Fitting a helical minibinder to ING3

A helical protein surface poses a chemical problem: oily side chains lie beside charged ones, and a partner must cover the former without stranding the latter away from water. Here the surface belongs to inhibitor of growth family member 3 (ING3), and the binder has 91 residues. All structures and binding changes are computed, not measured.

Target: MLYLEDYLEMIEQLPMDLRDRFTEMREMDLQVQNAMDQLEQRVSEFFMNAKKNKPEWREEQMTSIKKDYYKALEDADEKVQLANQIYDLFSHRSQKSITK

Starting binder: DRRERRRRERIRAALKAAEFGREWIPEFAEVGDPDDPEAVELFGWIAESALDYADGVLDYLERLEAAEEVLEKMEKVVRDDDDDDDDDDDD

In silico complex, binder last:
Amino acid sequence: MLYLEDYLEMIEQLPMDLRDRFTEMREMDLQVQNAMDQLEQRVSEFFMNAKKNKPEWREEQMTSIKKDYYKALEDADEKVQLANQIYDLFSHRSQKSITK
Amino acid sequence: DRRERRRRERIRAALKAAEFGREWIPEFAEVGDPDDPEAVELFGWIAESALDYADGVLDYLERLEAAEEVLEKMEKVVRDDDDDDDDDDDD
Repeated sequence: MLYLEDYLEMIEQLPMDLRDRFTEMREMDLQVQNAMDQLEQRVSEFFMNAKKNKPEWREEQMTSIKKDYYKALEDADEKVQLANQIYDLFSHRSQKSITK
Repeated sequence: DRRERRRRERIRAALKAAEFGREWIPEFAEVGDPDDPEAVELFGWIAESALDYADGVLDYLERLEAAEEVLEKMEKVVRDDDDDDDDDDDD
């Protein structure tokens, strides 16, 4: 059960560096989902309206949609980097515990 | 080639995050008091969150691959419209 109050109670028990990373995870997930939804909608609208519009409109839309796609690629790299940061934090914490 | 290498790196990172959650739960319980049910629940939540995040990365990468294929189709429409003569309907 993941009510907001339950989530906040759990995250407060984490070390501060891990808490910041889990907060970034949630924010990144919302951001990329919204951006992808908008990209897919713009692509759909492009195909519905392409032949009804001038060639200049089609080129302008393609350029703008490609810009959105490359931004989404950058967001994917950020999601992967965040996953690596979380893994490293747990690996370092586990390593310290083992040596003790 | 370059795109394929980045895709493999992204999948590998997502799998590492998922393995982290499944393989590290018992060791994190060892760091805390293993008889403390609050510690066990906290580390279980951490592992599930990492698995959910890894699944999210994989889903996002799949949506990006689908979008790339559609972008190629969109480029063909733009190129074909530039090559297609609409001037046949000038009357």

Each variant is compared with the parent, the best design so far. Replacements always refer to the binder.

Problem. In the starting binder, K16 rests on target Y87, F20 on Y87 and F90, L42 on L14, and L71 on K66 and Y69. What does K16A+F20L+L42I+L71R do?

Solution. It scores far below the parent and is dropped. No reliable pose emerges. Smaller side chains near target Y87 and a positive charge near K66 could both hurt, but their effects cannot be separated.

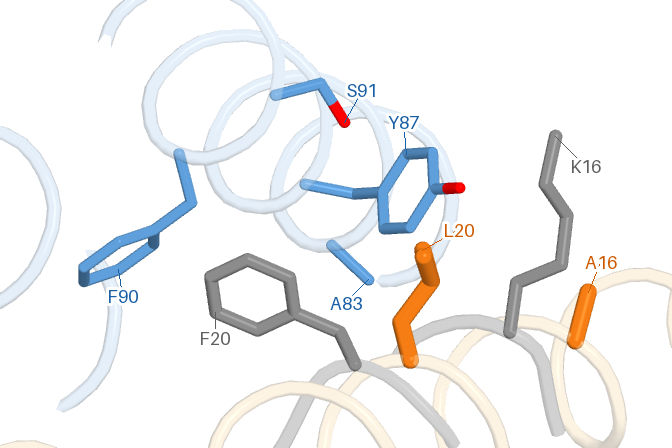
F20L and K16A overlaid on the parent's pose near target Y87 and F90, with old side chains gray, new ones orange and target residues blue. Only one of the repeated predictions is pictured each time, with dashes for its possible hydrogen bonds; the discussion ignores those that don't recur across predictions.

Problem. Binder A13 touches target V80, and F20 touches Y87 and F90. Binder R63 forms salt bridges with target D37 and E40, while L64 sits among M36, Y69, A72 and L73. How does A13G+F20K+R63E+L64V fare?

Solution. Predicted affinity decreases, and the parent stays. The pose is uncertain, though glutamate facing two target acids plausibly brings repulsion.

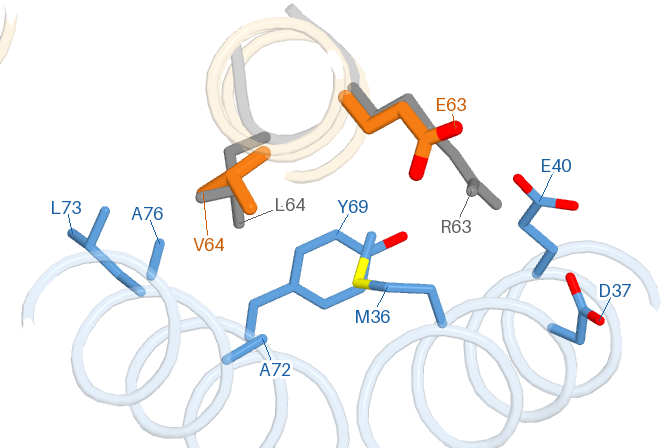
L64V and R63E near target M36, D37, E40 and Y69.

Problem. Binder F28 meets target F90, R63 pairs with D37 and E40, L71 meets K66 and Y69, and loop residue D82 has no steady partner. What follows from F28Y+R63I+L71Y+D82Y?

Solution. It scores level with the parent and is not kept. In a shifted pose, binder I63 trades the salt bridges for packing on target M36, A72 and L73. Binder Y71 hydrogen-bonds to the target K66 backbone, while Y28 and Y82 lack stable contacts. Gains and losses may cancel.

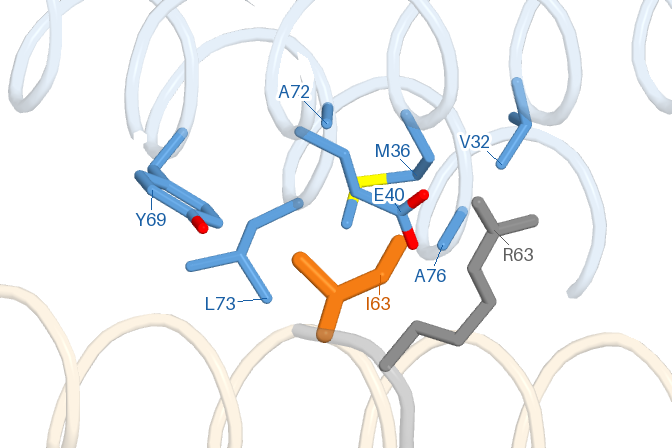
R63I near target M36, E40, A72 and L73.

Problem. Binder Y53 lies against target M25, D29, K79, L82 and A83, and Y60 against V32, M36, A72, D75, A76 and K79. Loop residues V31 and D86 lack steady contacts. What about V31R+Y53N+Y60S+D86L?

Solution. It outperforms the parent in silico and replaces it. The pose shifts: binder N53 touches target M25 and hydrogen-bonds to Y87, while S60, R31 and L86 only graze the target. Removing two bulky rings may let the helices settle differently.

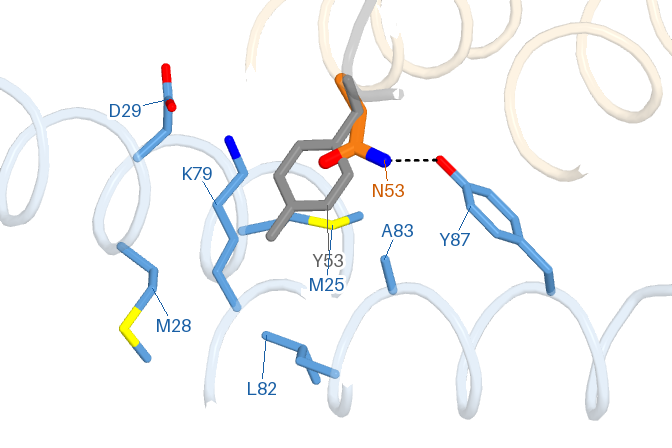
Y53N near target M25, D29, K79 and Y87.

Problem. Neither G21, in the binder's first helix, nor loop residue D89 makes steady contact. How does G21L+D89L compare?

Solution. Predicted affinity increases greatly, making this the parent. Binder L21 packs against target F22, as does I25, while L89 has no lasting contact. Leucine 21 is the likelier cause, adding an oily contact and favoring a helix more than glycine does, but it is not tested alone.

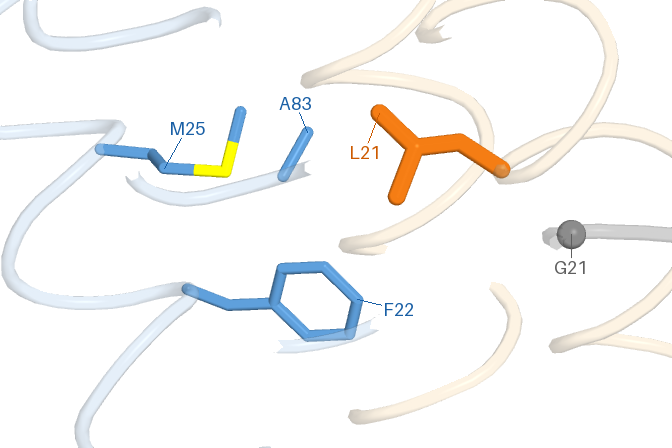
G21L near target F22, M25 and A83, with the earlier binder overlaid on the variant's pose.

Problem. Binder E27 has no steady partner, and S49 touches target F22. What does E27I+S49L bring?

Solution. It underperforms badly in silico and is discarded. Binder L49 still meets target F22, and I27 finds no partner. The binder's I25, F28 and L42 lose contacts with target F22, P15 and R19, respectively, suggesting a disturbed fit around this patch.

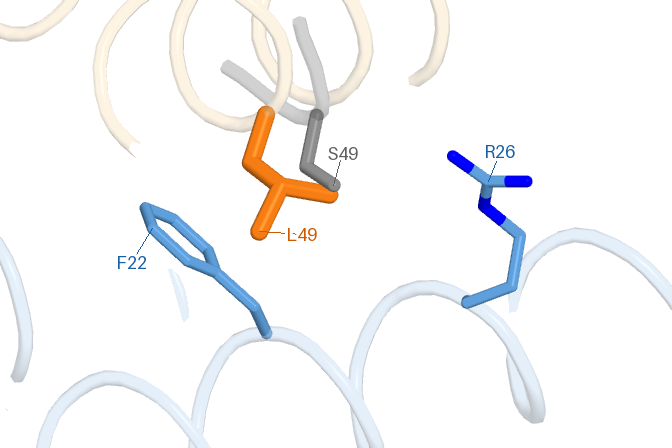
S49L near target F22 and R26.

Problem. Binder F20 covers target I86, Y87 and F90, W24 touches F90, and W45 lies on R19 and F22. Loop residue D91 has no steady contact. How does F20K+W24M+W45E+D91N fare?

Solution. It scores above the parent and is carried forward. Binder M24 reaches target L18, F22, I86, Y87 and F90, K20 hydrogen-bonds to N84 while resting on Y87, and E45 forms a salt bridge with R19. Binder N91 stays unengaged. Flexible methionine may fit the hydrophobic patch better, with charged residues suiting its rim. F20K also appeared in a losing variant, so context seems to matter.

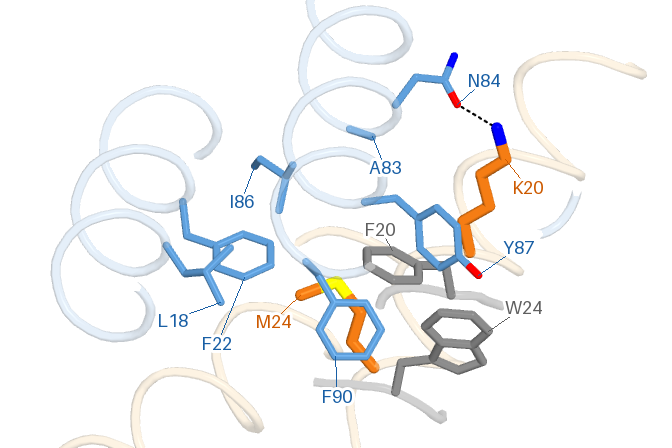
W24M and F20K near target L18, F22, N84, Y87 and F90.

Problem. Binder A17 grazes target V80, A83 and N84, F28 packs on L18 and F90, A67 meets Y69, and E75 pairs with K66. What comes of A17V+F28H+A67E+E75Q?

Solution. Predicted affinity decreases sharply, so the parent stays. No dependable pose is found. Added polarity at oily contacts, crowding and removal of a paired charge are all possible causes.

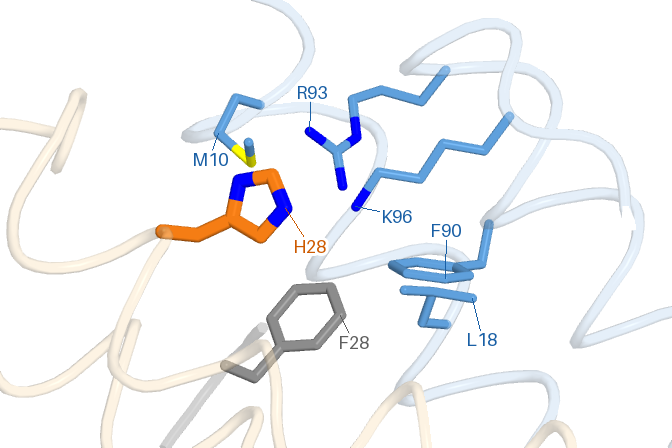
F28H near target M10, L18 and F90, overlaid on the parent's pose.

Problem. Binder K20 hydrogen-bonds to target N84, S49 touches F22, the G56 backbone bonds to K79, and V70 meets F47. What does K20Q+S49L+G56A+V70D do?

Solution. It scores below the parent and is set aside. Binder L49 reaches target Y7, M10, I11 and F22, A56 keeps the backbone bond, and D70 moves to V43. Binder Q20 lacks the bond to target N84, and M24 loses F22, which may outweigh the added packing.

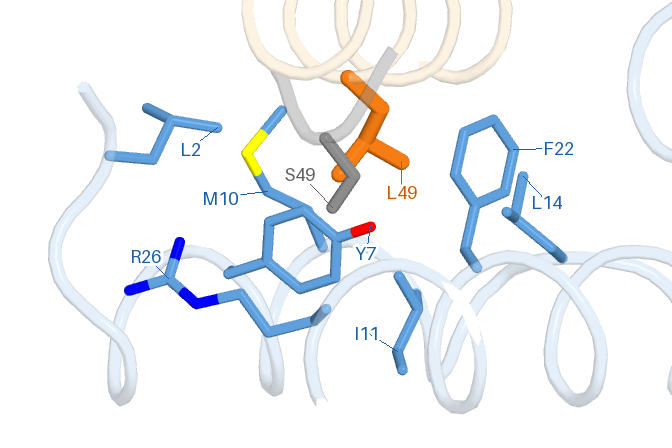
S49L near target Y7, M10, I11 and F22.

Problem. Binder A14 brushes target V80, F43 touches P15, and L64 nestles among M36, Y69, A72 and L73. Loop residue D87 lacks a partner. What about A14L+F43L+L64Y+D87E?

Solution. It underperforms by a wide margin in silico and is dropped. Binder L14 packs on target A76 and V80, L43 keeps P15, and E87 remains free. Binder Y64 reaches target V32 and A76 but no longer packs on Y69 or A72, perhaps fitting leucine's place poorly.

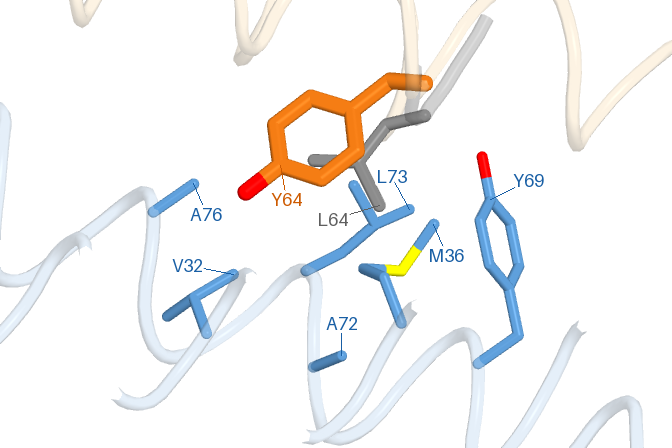
L64Y near target V32, M36, Y69 and L73.

Problem. Binder I46 packs against target P15, L18 and F22, and V77 against F46. How does I46V+V77I compare?

Solution. Predicted affinity is essentially unchanged, and the parent stays. Binder V46 keeps its partners and adds target R19, while I77 switches to F47. Both sites seem to tolerate a similar branched, oily side chain.

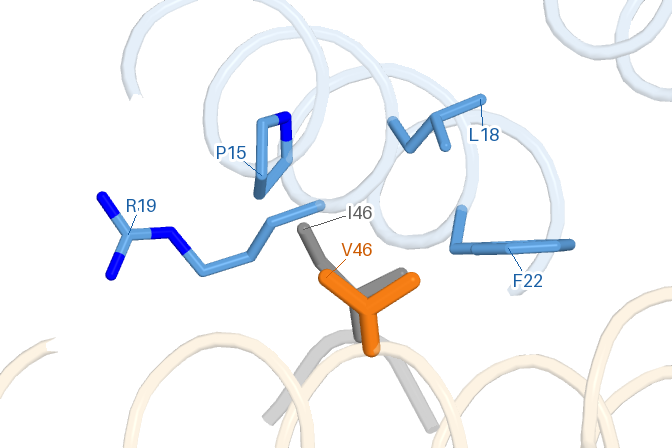
I46V near target P15, L18, R19 and F22.

Problem. Binder A17 lightly touches target V80, A83 and N84, L64 contacts M36, Y69, A72 and L73, K73 grazes F47, and D87 is unengaged. What follows from A17Q+L64M+K73S+D87M?

Solution. It scores far below the parent and is not kept. Binder M64 retains leucine's partners, and Q17, S73 and M87 contribute little contact. However, the pose shifts, separating binder K20 from target N84 and binder L21 from F22. Both enlargements of A17 occur in losing variants, hinting at limited room.

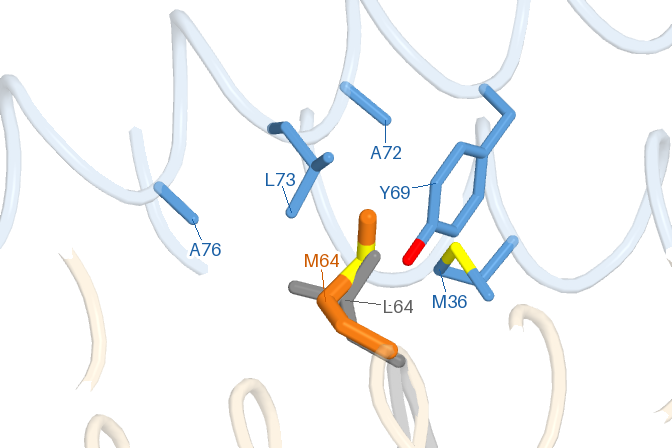
L64M near target M36, Y69, A72 and L73.

Problem. Binder I46 and S49 both touch target F22, with I46 also on P15 and L18. What does I46V+S49L bring?

Solution. It matches the parent in silico without displacing it. Binder V46 and L49 both keep target F22 and add R19. Leucine 49 is thus tolerated here, so the earlier losses may depend on its companion replacements or its parent.

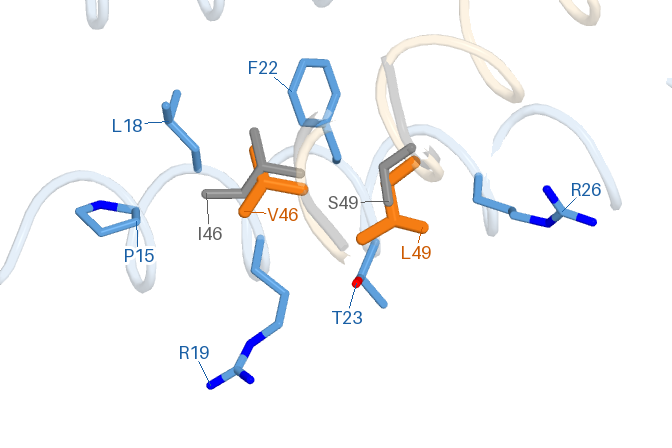
I46V and S49L near target P15, L18, R19 and F22.

Problem. Binder N53 lies on target F22 and M25, and M74 on F46, M62 and I65. How does N53D+M74F fare?

Solution. Predicted affinity decreases steeply, and the parent stays. Binder D53 keeps the same neighbors, F74 gains target V43 and F47 but loses I65, and L21 leaves F22. A charge against oily residues or an ill-fitting ring could be responsible.

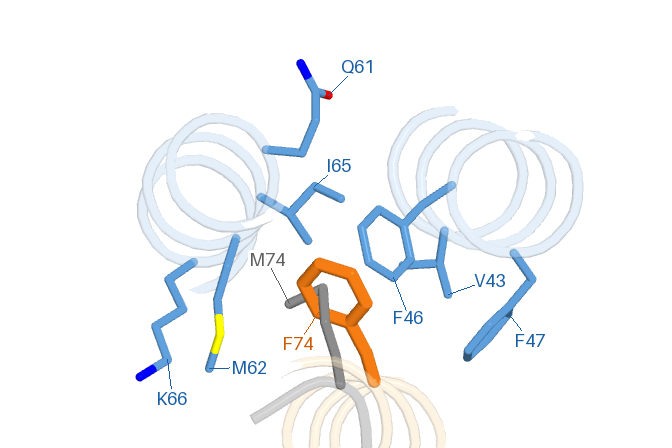
M74F near target V43, F46, F47, M62 and I65.

Problem. Binder D59 only skims target Q33, and V70 touches F47. What does D59V+V70D do?

Solution. It scores about the same as the parent and is not adopted. Binder V59 remains marginal, and D70 meets target V43. Position 70 may be exposed enough to tolerate a charge.

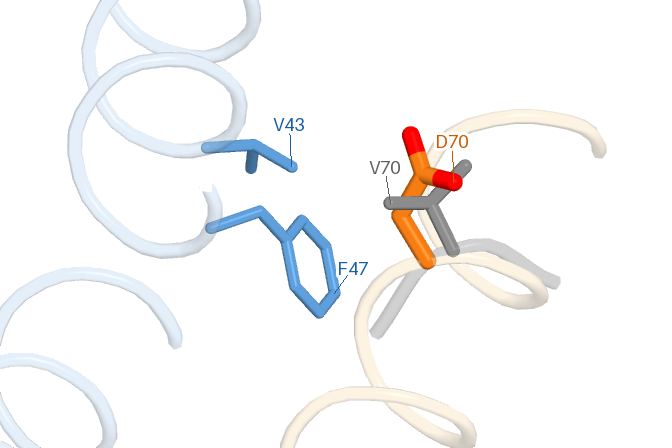
V70D near target V43 and F47.

Problem. Binder M24 spans target L18, F22, I86, Y87 and F90, F43 touches P15, N53 meets F22 and M25, and S60 hydrogen-bonds to Q33 and K79. What comes of M24W+F43Y+N53F+S60Q?

Solution. It strongly underperforms in silico and is discarded. Binder F53 and Q60 gain contacts and Y43 keeps target P15, but W24 holds only Y87, and L21 loses F22, M25 and A83. Restored bulk may push the first helix off its hydrophobic patch.

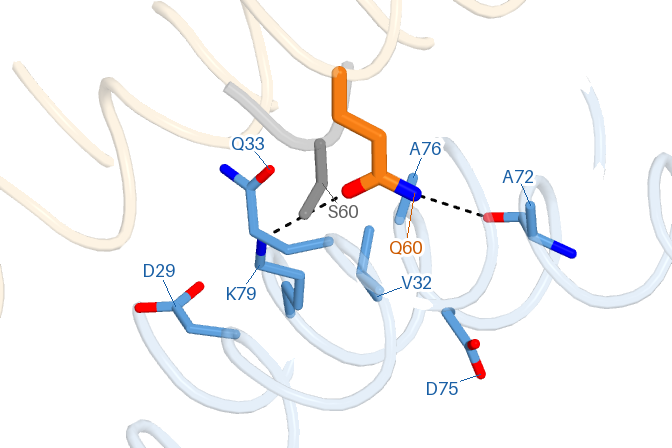
S60Q near target V32, Q33, A72, A76 and K79.

The best design combines V31R+Y53N+Y60S+D86L, G21L+D89L and F20K+W24M+W45E+D91N, and scores far above the start, with a confidently predicted interface.

Final binder: DRRERRRRERIRAALKAAEKLREMIPEFAERGDPDDPEAVELFGEIAESALDNADGVLDSLERLEAAEEVLEKMEKVVRDDDDDDLDDLDN

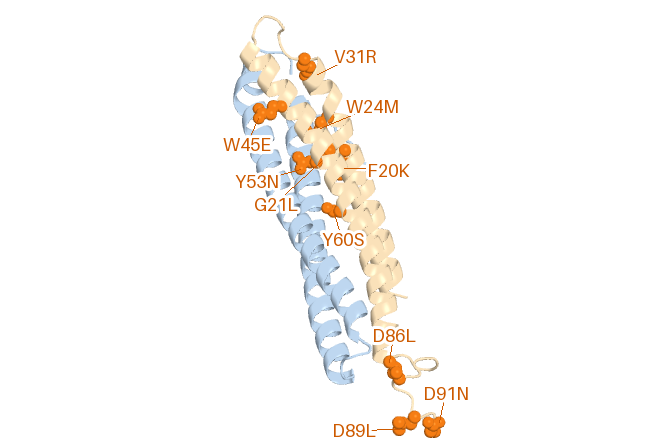
The final complex, with the target pale blue, the binder pale orange and side chains differing from the start as orange spheres.

The predictions favor oily side chains of moderate size over the target patch formed by L18, F22, M25, A83, I86, Y87 and F90, supplied by binder L21, M24 and I46 (or valine), with F28 alongside. Further along, they favor keeping binder L64 against target M36, Y69, A72 and L73, and M74 against F46, M62 and I65.

Small, neutral polar residues suit binder positions 53 and 60. Around the oily contacts, the preferred design pairs binder K20 with target N84, E45 with R19, D52 with R26, R63 with D37 and E40, and E75 with K66.

The predictions discourage large rings at binder positions 24, 53, 60, 64 and 74, enlargement of A17, and acids at 53 or 63. Because replacements come in groups, these preferences are inferences rather than isolated effects.